Scientist: An arginine in a target loop has both antibody chains gathered around it. The target is the phage transcriptional regulator AlpA from the Terrabacteria group, possibly just one domain of it.

The target sequence is MTAAQVPSSGQLLYTINDVTALTRISRSTIYEHIAAGRLKVVRIGRAVRITRGELERWISDLEERGGDDIA

The starting antibody Fv is VH: EVQLVESGGGLVQPGGSLRLSCAASEFTFSDYDMSWVRQAPGKGLEWVSVIIDKGSTYYADSVKGRFTISRDNSKNTLYLQMNSLRAEDTGVYYCARENIYGLDYWGQGTLVTVSS VL: DIQMTQSPSSLSASVGDRVTITCQASQDISYGINWYQQKPGKAPKLLIFDLDILLTGVPSRFSASGSGTDFTFTISSLQPEDIATYYCHQDYDNIMTFGQGTRLEIK

Backbone model:
């Protein structure tokens, strides 16, 4: 994965809505990936966040697996 | 499949105490927030308390200062210590697993009756 | 605490009818609303979370929508097995709250 796949902002934690906006992948699909263990979340208190590193890993995984996970 | 089994309910006088337990299995207990939810006879659901996976606790105003939620991750068990019980605490007490999907698994409940 | 005002408190409908239940939050709760089904003598069952996402295995006749403080739960074509009490629930705040419930009957 290259730095160009994640915005150059200093943002370290992303909401699910942030990920939808950045990737144009629907909330429903993101929740499916979370349920399947393909996208990890952290919780800070009860707030749900995706770390920058996990987002980068997940995007890289989607690129490598492109089309393979279409159901 | 996730299983949650509550125990420890019973009949108690006002001012008394009870300790409820919830035995969890078929998931990594330490990774999840856990809640207690109660339901008075013929009434709706009332959330009571949550303990998050890192140990912070929150309580409904109606029980704050009287009830204590705790967990023992080595025994996969959630607890609710109920002190200074009142008639309005009567109801079925459910333990429920919380994650980003709301309260996705519930036990069958244990009945607490507070009666003089 | 965030109050959830659910209406109606009870409702009768025929098989095949469209059923609508509403829930109003006392403040903006964003997407932090869930819907539960409870059949007599049973524990509640989660149907819909994060505003409008159906839990896997929930029939497509169930849906939910809304924004801000005003939320709607819909059964598009009522089936006999849908007889239950339905609850909205906010988990936006650390102190969670349920609506009062709506008891649904088949007439």
């Amino acid at each position: 994965m290259t730095a160009a796949q994640v915005p150059s902002s200093g943002q370290l934690l992303y909401t699910i809505n942030d990920v939808t906006a950045l990737t144009r992948i629907s909330r429903s699909t993101i929740y499916e990936h979370i349920a399947a263990g393909r996208l990890k979340v952290v919780r800070i208190g009860r707030a749900v966040r995706i770390t920058r590193g996990e987002l980068e890993r997940w995007i890289s995984d989607l690129e490598e697996r492109g089309g393979d996970d279409i159901a | 499949e996730v299983q949650l089994v509550e125990s420890g309910g019973g009949l108690v006088q006002p001012g008394g105490s009870l300790r409820l337990s919830c035995a969890a299995s078929e998931f990594t207990f330490s990774d999840y927030d856990m809640s207690w939810v109660r339901q008075a006879p013929g009434k709706g659901l009332e959330w009571v308390s949550v303990i998050i996976d890192k140990g912070s606790t929150y309580y409904a105003d109606s029980v704050k200062g009287r009830f204590t939620i705790s967990r023992d991750n080595s025994k996969n068990t959630l607890y609710l210590q109920m002190n200074s019980l009142r008639a309005e605490d009567t109801g079925v007490y459910y333990c429920a697993r919380e994650n980003i999907y709301g309260l996705d698994y519930w036990g069958q409940g244990t009945l607490v009756t507070v009666s003089s | 605490d965030i109050q959830m005002t659910q209406s109606p408190s009870s409702l009768s409908a025929s098989v095949g009818d469209r059923v609508t239940i509403t829930c109003q939050a006392s403040q903006d709760i964003s997407y932090g609303i869930n819907w539960y089904q409870q059949k007599p003598g049973k524990a509640p069952k989660l149907l819909i979370f994060d505003l409008d996402i159906l839990l896997t295995g929930v029939p497509s006749r169930f849906s939910a929508s809304g924004s801000g403080t005003d939320f709607t739960f819909t059964i598009s074509s009522l089936q006999p097995e849908d007889i239950a009490t339905y609850y909205c629930h906010q988990d936006y705040d650390n102190i969670m709250t349920f609506g009062q419930g709506t008891r649904l009957e088949i007439k």

How does the starting design sit?

Colleague: That arginine is Arg46, which meets CDR-H2, CDR-H3 and CDR-L3. Arg43, on the adjoining strand, meets CDR-H1. On a helix, Arg27 and Tyr31 face CDR-L2, and CDR-H3 also reaches Tyr31. Unprefixed residues are the target's, H: and L: mark the heavy and light chains, and numbering is sequential along each. All structures and binding effects here are computed, not measured.

Scientist: Each trial is compared with the parent, the best design so far. What does L:N94D do?

Colleague: It is predicted to be neutral, so the parent stays. In CDR-L3, L:Asn94 rests against Arg46, and aspartate turns that into a salt bridge. H:Tyr101 also gains contact with Val48. Arg46 already pairs with H:Glu98, so another acid may add little.

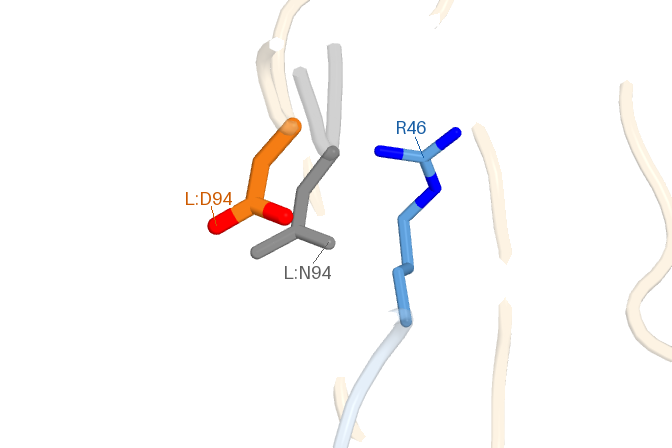
L:N94D beside Arg46, with the old side chain gray, the new one orange and target residues blue. The close-ups each come from a single predicted structure, whose polar contacts are dashed; the description keeps to bonds found in a majority of the models.

Scientist: And L:M96E, in the same loop?

Colleague: The modelled interface is about as good as before. Methionine's packing against Arg46 gives way to a salt bridge, and H:Asp33 forms one there too. However, L:Asp91 and L:Asp93 lose their backbone hydrogen bonds to Arg46, which may cancel the gain.

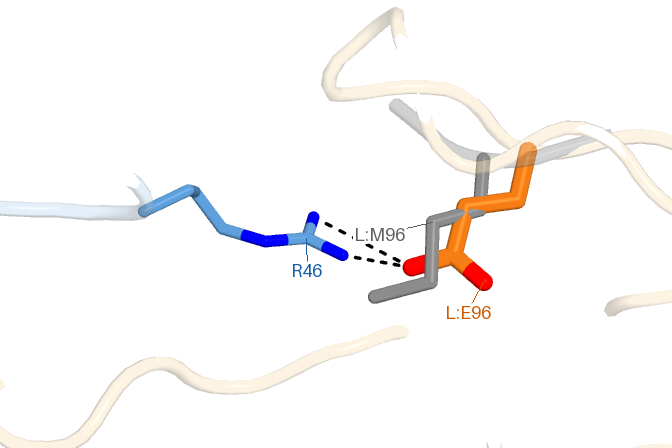
L:M96E with target Arg46.

Scientist: What about H:Y101F in CDR-H3?

Colleague: Predicted binding hardly changes. Removing the hydroxyl costs a hydrogen bond to the backbone of Tyr31, but the ring still lies against that residue and now touches Ala35. The ring seems to be the useful part.

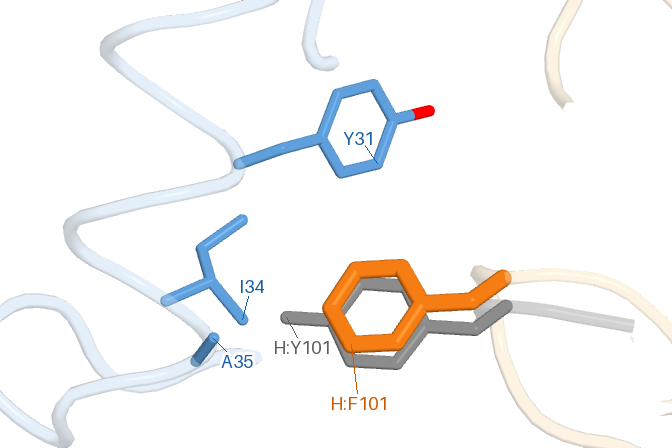
H:Y101F with target Tyr31, Ile34 and Ala35.

Scientist: How does L:D93G fare?

Colleague: It is predicted to be neutral. This CDR-L3 residue hydrogen-bonds to Arg46 through its backbone, which glycine can do as well, so the acid appears dispensable.

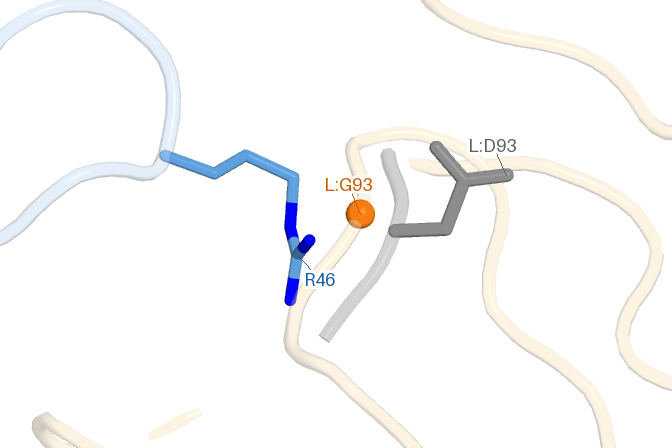
L:D93G with target Arg46.

Scientist: And L:D50G, in CDR-L2?

Colleague: That is predicted to diminish binding, and the parent stands. Glycine keeps the backbone hydrogen bond to Arg27 but loses the salt bridge to it, along with the hydrogen bond and packing against Tyr31. This aspartate's side chain probably matters because it engages both helix residues at once.

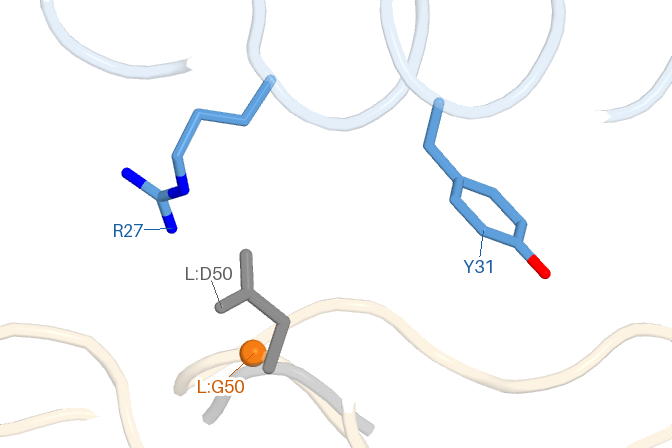
L:D50G with target Arg27 and Tyr31.

Scientist: What happens with H:Y32Q in CDR-H1?

Colleague: The modelled interface holds level. The tyrosine only grazes Arg43 and glutamine makes no lasting contact, so there seems little to lose.

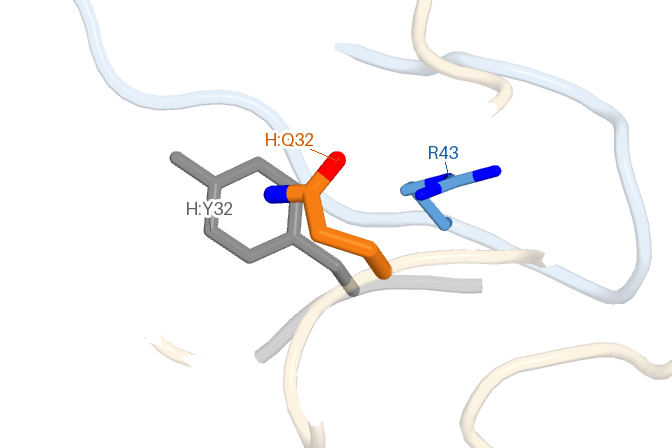
H:Y32Q with target Arg43.

Scientist: What about L:D50R together with L:D93E?

Colleague: The pair is predicted to be strongly deleterious, and no reliable bound arrangement emerges. Arginine at L:50 would put a positive charge where aspartate paired with Arg27. Repulsion is plausible, especially as L:93 tolerates glycine, but neither mutation is tested alone.

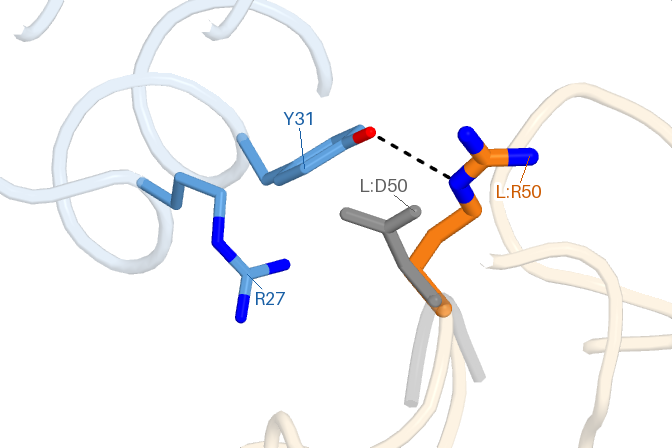
L:D50R with target Arg27 and Tyr31.

Scientist: And H:D33F with L:D50F?

Colleague: This variant is predicted to bind more weakly. H:Phe33 lies against Arg43 and L:Phe50 against Ile16 and Arg27, replacing the salt bridges at both positions. H:Glu98 picks up Arg43 and H:Asn99 hydrogen-bonds to Tyr31, but H:Tyr101 shifts from Tyr31 to Ile16, and H:Ile52 leaves Arg46. Losing L:Asp50 could suffice to explain the result, so the effect of H:Phe33 is unresolved.

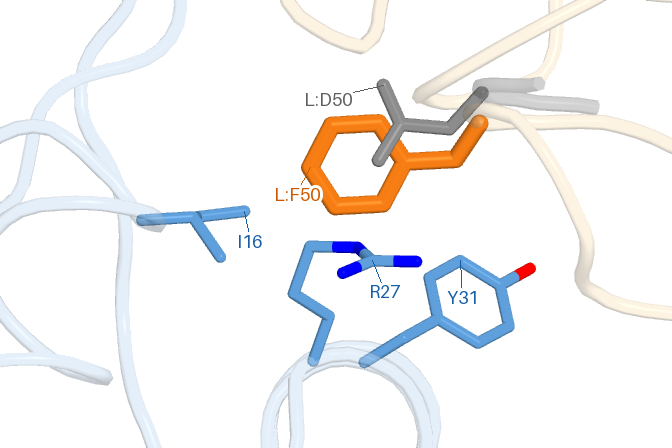
L:D50F with target Ile16, Arg27 and Tyr31.

Scientist: What does L:D52Y do in CDR-L2?

Colleague: The modelled interface deteriorates sharply, with no trustworthy placement of the antibody. L:Asp52 forms a salt bridge with Arg27 that tyrosine cannot make. The lost charge, the added bulk or both could be responsible.

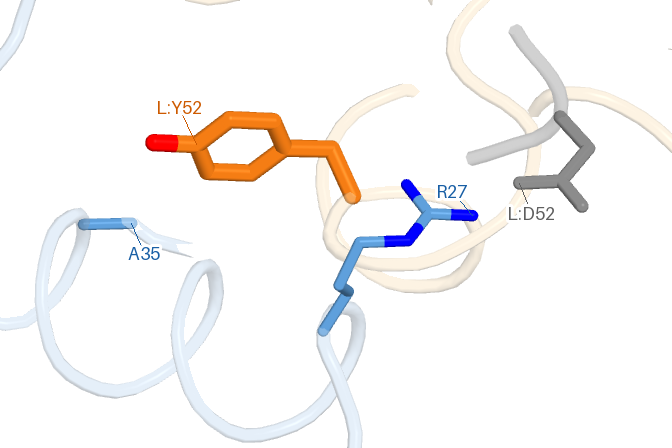
L:D52Y laid onto the parent's pose, with target Arg27 and Ala35.

Scientist: How about L:M96K?

Colleague: It is predicted to be deleterious, and the binding geometry becomes uncertain. Methionine lies against Arg46, so lysine would bring like charges together. That inference fits the tolerance of glutamate here.

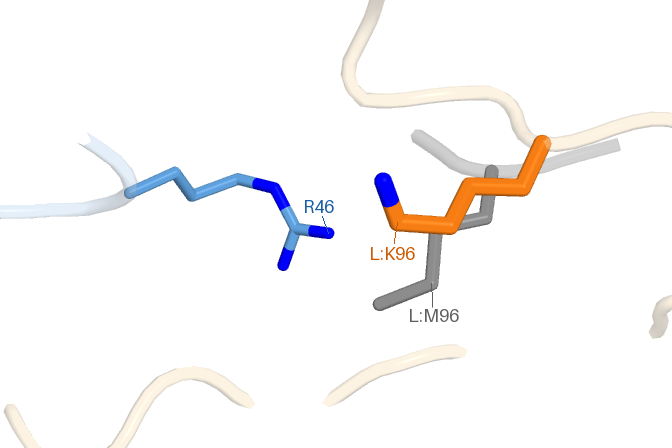
L:M96K with target Arg46.

Scientist: And L:N94A?

Colleague: Predicted binding stays about the same. Alanine only brushes Arg46, and L:Asp93 loses its backbone hydrogen bond to it. With asparagine, aspartate and alanine all comparable, L:94 appears to contribute little. The starting design is still the parent.

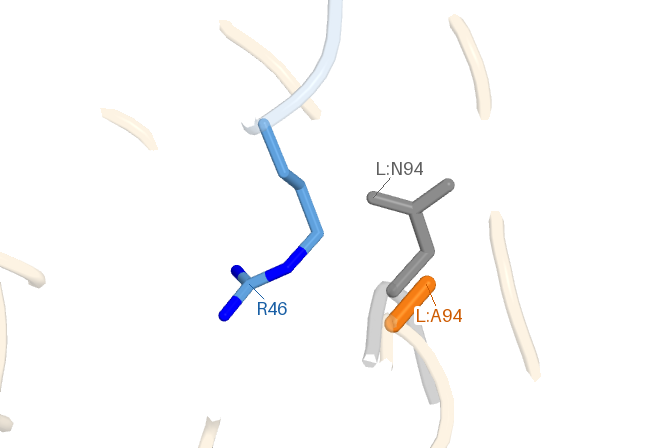
L:N94A with target Arg46.

Scientist: What about H:I52Y with H:E98D?

Colleague: Together they are predicted to boost binding, and this variant becomes the parent. In CDR-H2, isoleucine lay against Gly45 and Arg46, whereas tyrosine both touches Arg46 and hydrogen-bonds to it. In CDR-H3, the shorter acid keeps its salt bridge to Arg46. L:Asp91 gains one too and H:Ile100 reaches Arg43, though L:Asp93 loses its backbone bond. A closer fit around Arg46 may be the reason, but the credit cannot be divided between the mutations.

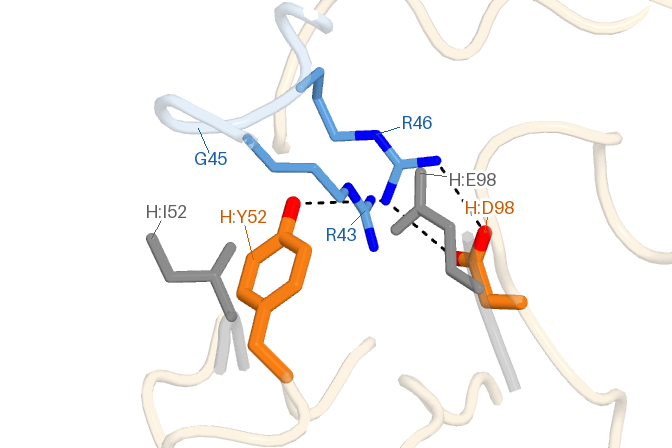
H:I52Y and H:E98D with target Arg43, Gly45 and Arg46.

Scientist: How does L:Y92H compare with that parent?

Colleague: It is predicted to be neutral and is not kept. Either ring only skims Arg46, suggesting that this CDR-L3 side chain is peripheral.

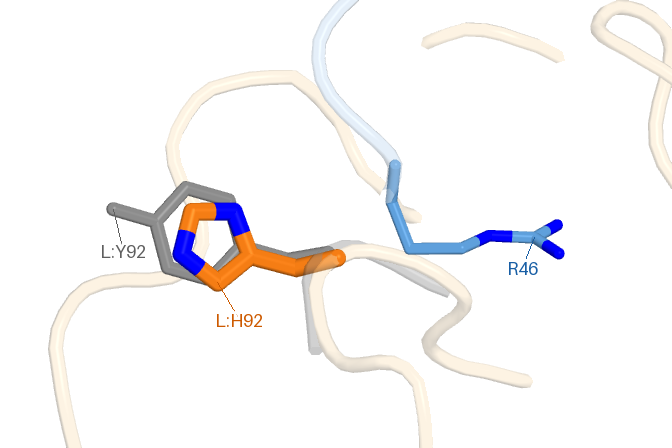
L:Y92H with target Arg46.

Scientist: And L:Y31Q, in CDR-L1?

Colleague: The modelled interface neither improves nor deteriorates appreciably. L:Tyr31 rests against Asn17 and Arg27, while glutamine hydrogen-bonds to Asn17 instead. The exchange looks roughly even, and the tyrosine stays.

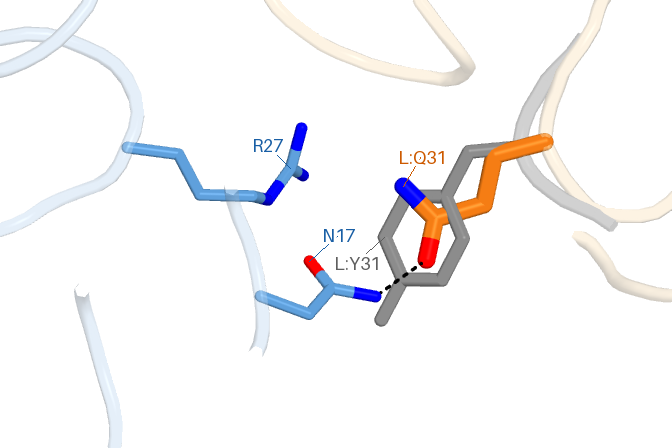
L:Y31Q with target Asn17 and Arg27.

Scientist: What comes of H:Y52E with L:I53W?

Colleague: The variant is predicted to bind far more weakly, with no dependable model of the complex. Glutamate removes the ring and hydroxyl that met Arg46. In CDR-L2, tryptophan may be too large for the place isoleucine fills against Arg27, Ser28 and Tyr31. Either change, or both, could be to blame.

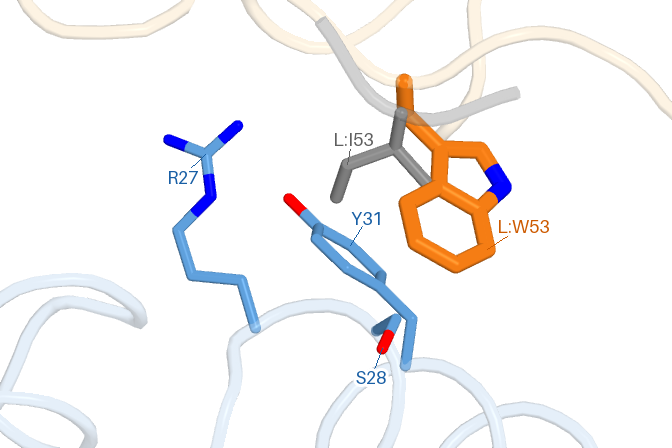
L:I53W with target Arg27, Ser28 and Tyr31.

Scientist: And L:L51A with L:M96Q?

Colleague: They are predicted to diminish binding, so neither is kept. Glutamine has only slight contact with Arg46, losing methionine's packing without the salt bridge that glutamate offered. L:51 has no persistent target contact as leucine or alanine, but it might support CDR-L2, so the cause remains open.

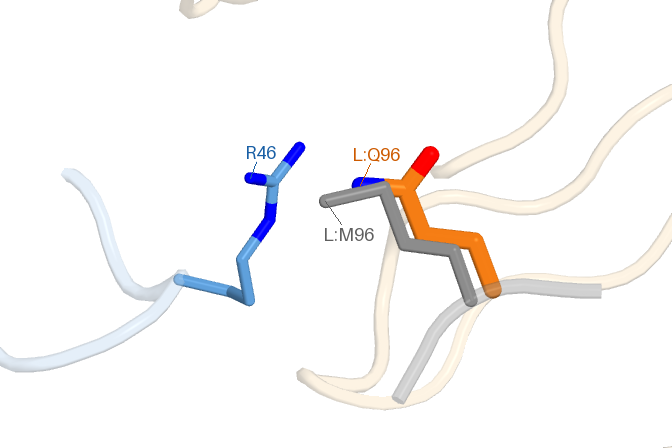
L:M96Q with target Arg46.

Scientist: What does H:N99S do in CDR-H3?

Colleague: The modelled interface improves, and the mutation is carried forward. Asparagine only grazed Arg43 and Arg46, whereas serine's backbone hydrogen-bonds to Arg43. H:Asp98 adds a backbone hydrogen bond and a salt bridge to Arg43, and H:Ile100 reaches Val41. H:Tyr101 gives up its hydrogen bonds to the backbone of Tyr31 and Ala35. The smaller side chain probably lets the loop settle against the target strand.

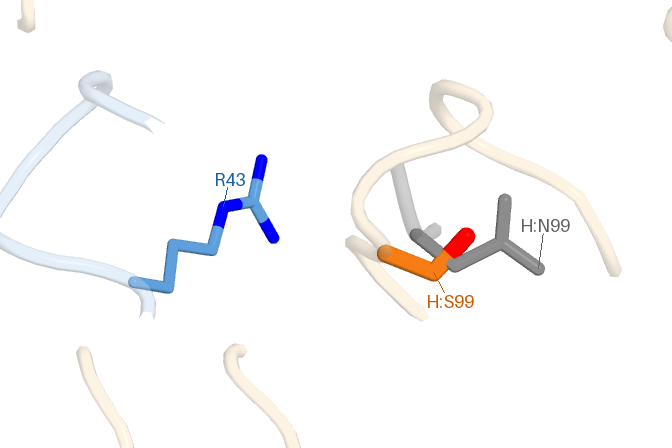
H:N99S with target Arg43.

Scientist: And H:D33Y, in CDR-H1?

Colleague: It is predicted to bind more tightly and becomes the parent. The salt bridge to Arg43 goes, but tyrosine lies against Arg43 and Gly45 and hydrogen-bonds to the Gly45 backbone. H:Tyr52 loses its packing on Arg46. With H:Asp98 now pairing with Arg43, the acid at H:33 may be redundant. The earlier phenylalanine lacked the hydroxyl, had a different parent and came with L:D50F, so it is no direct comparison.

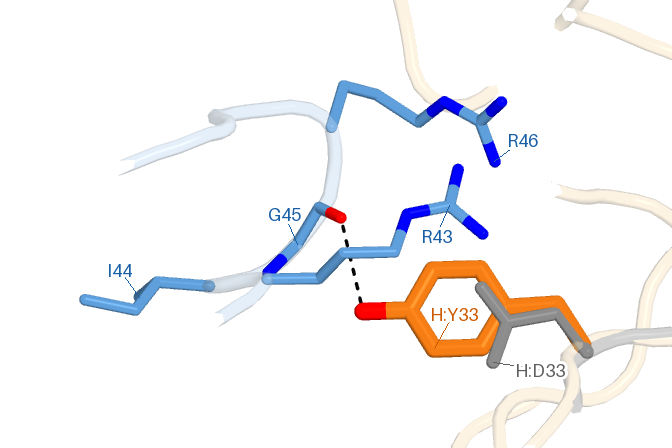
H:D33Y with target Arg43, Ile44, Gly45 and Arg46.

Scientist: Which design is best overall?

Colleague: The one carrying H:D33Y, H:I52Y, H:E98D and H:N99S, with the light chain unchanged. It is predicted to bind far more tightly than the starting design, and its modelled interface is well defined.

Its sequence is VH: EVQLVESGGGLVQPGGSLRLSCAASEFTFSDYYMSWVRQAPGKGLEWVSVIYDKGSTYYADSVKGRFTISRDNSKNTLYLQMNSLRAEDTGVYYCARDSIYGLDYWGQGTLVTVSS VL: DIQMTQSPSSLSASVGDRVTITCQASQDISYGINWYQQKPGKAPKLLIFDLDILLTGVPSRFSASGSGTDFTFTISSLQPEDIATYYCHQDYDNIMTFGQGTRLEIK

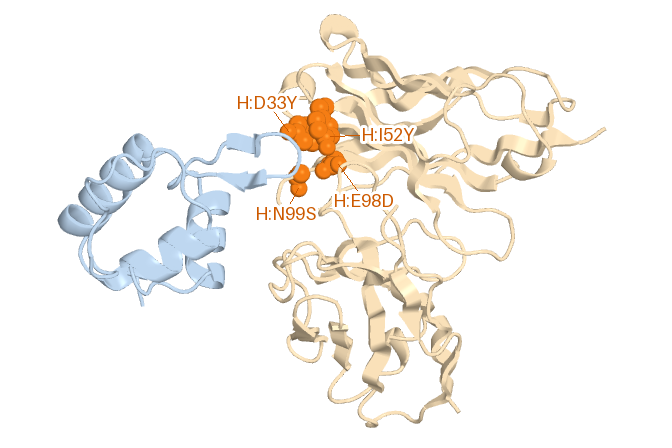
The final complex, with the target pale blue, the binder pale orange and side chains that differ from the start as orange spheres.

Scientist: So what does this target want from a binder?

Colleague: The predictions favor well-placed acids facing its arginines, with packing around them. On the helix, that means L:Asp50 and L:Asp52 at Arg27, and L:Ile53, framework L:Phe49 and an aromatic ring at H:101 against Tyr31. On the strand and loop, H:Asp98 pairs with both Arg43 and Arg46, while L:Asp91 and L:Met96 also hold Arg46. A small serine suits H:99, and hydrophobic H:Ile100 spans Tyr31, Val41, Arg43 and Val48. Tyrosines at H:33 and H:52 cover Gly45.

The predictions disfavor removing either CDR-L2 acid or putting a positive charge beside Arg46, and less certainly a positive charge at L:50 or extra bulk at L:53. The substitutions tried singly at H:32, L:31 and L:92 to L:94 make little difference. Extra acids around Arg46 bring no predicted gain by themselves, and once Arg43 has an acidic partner, a tyrosine that packs against it and bonds to the nearby backbone is favored over another acid.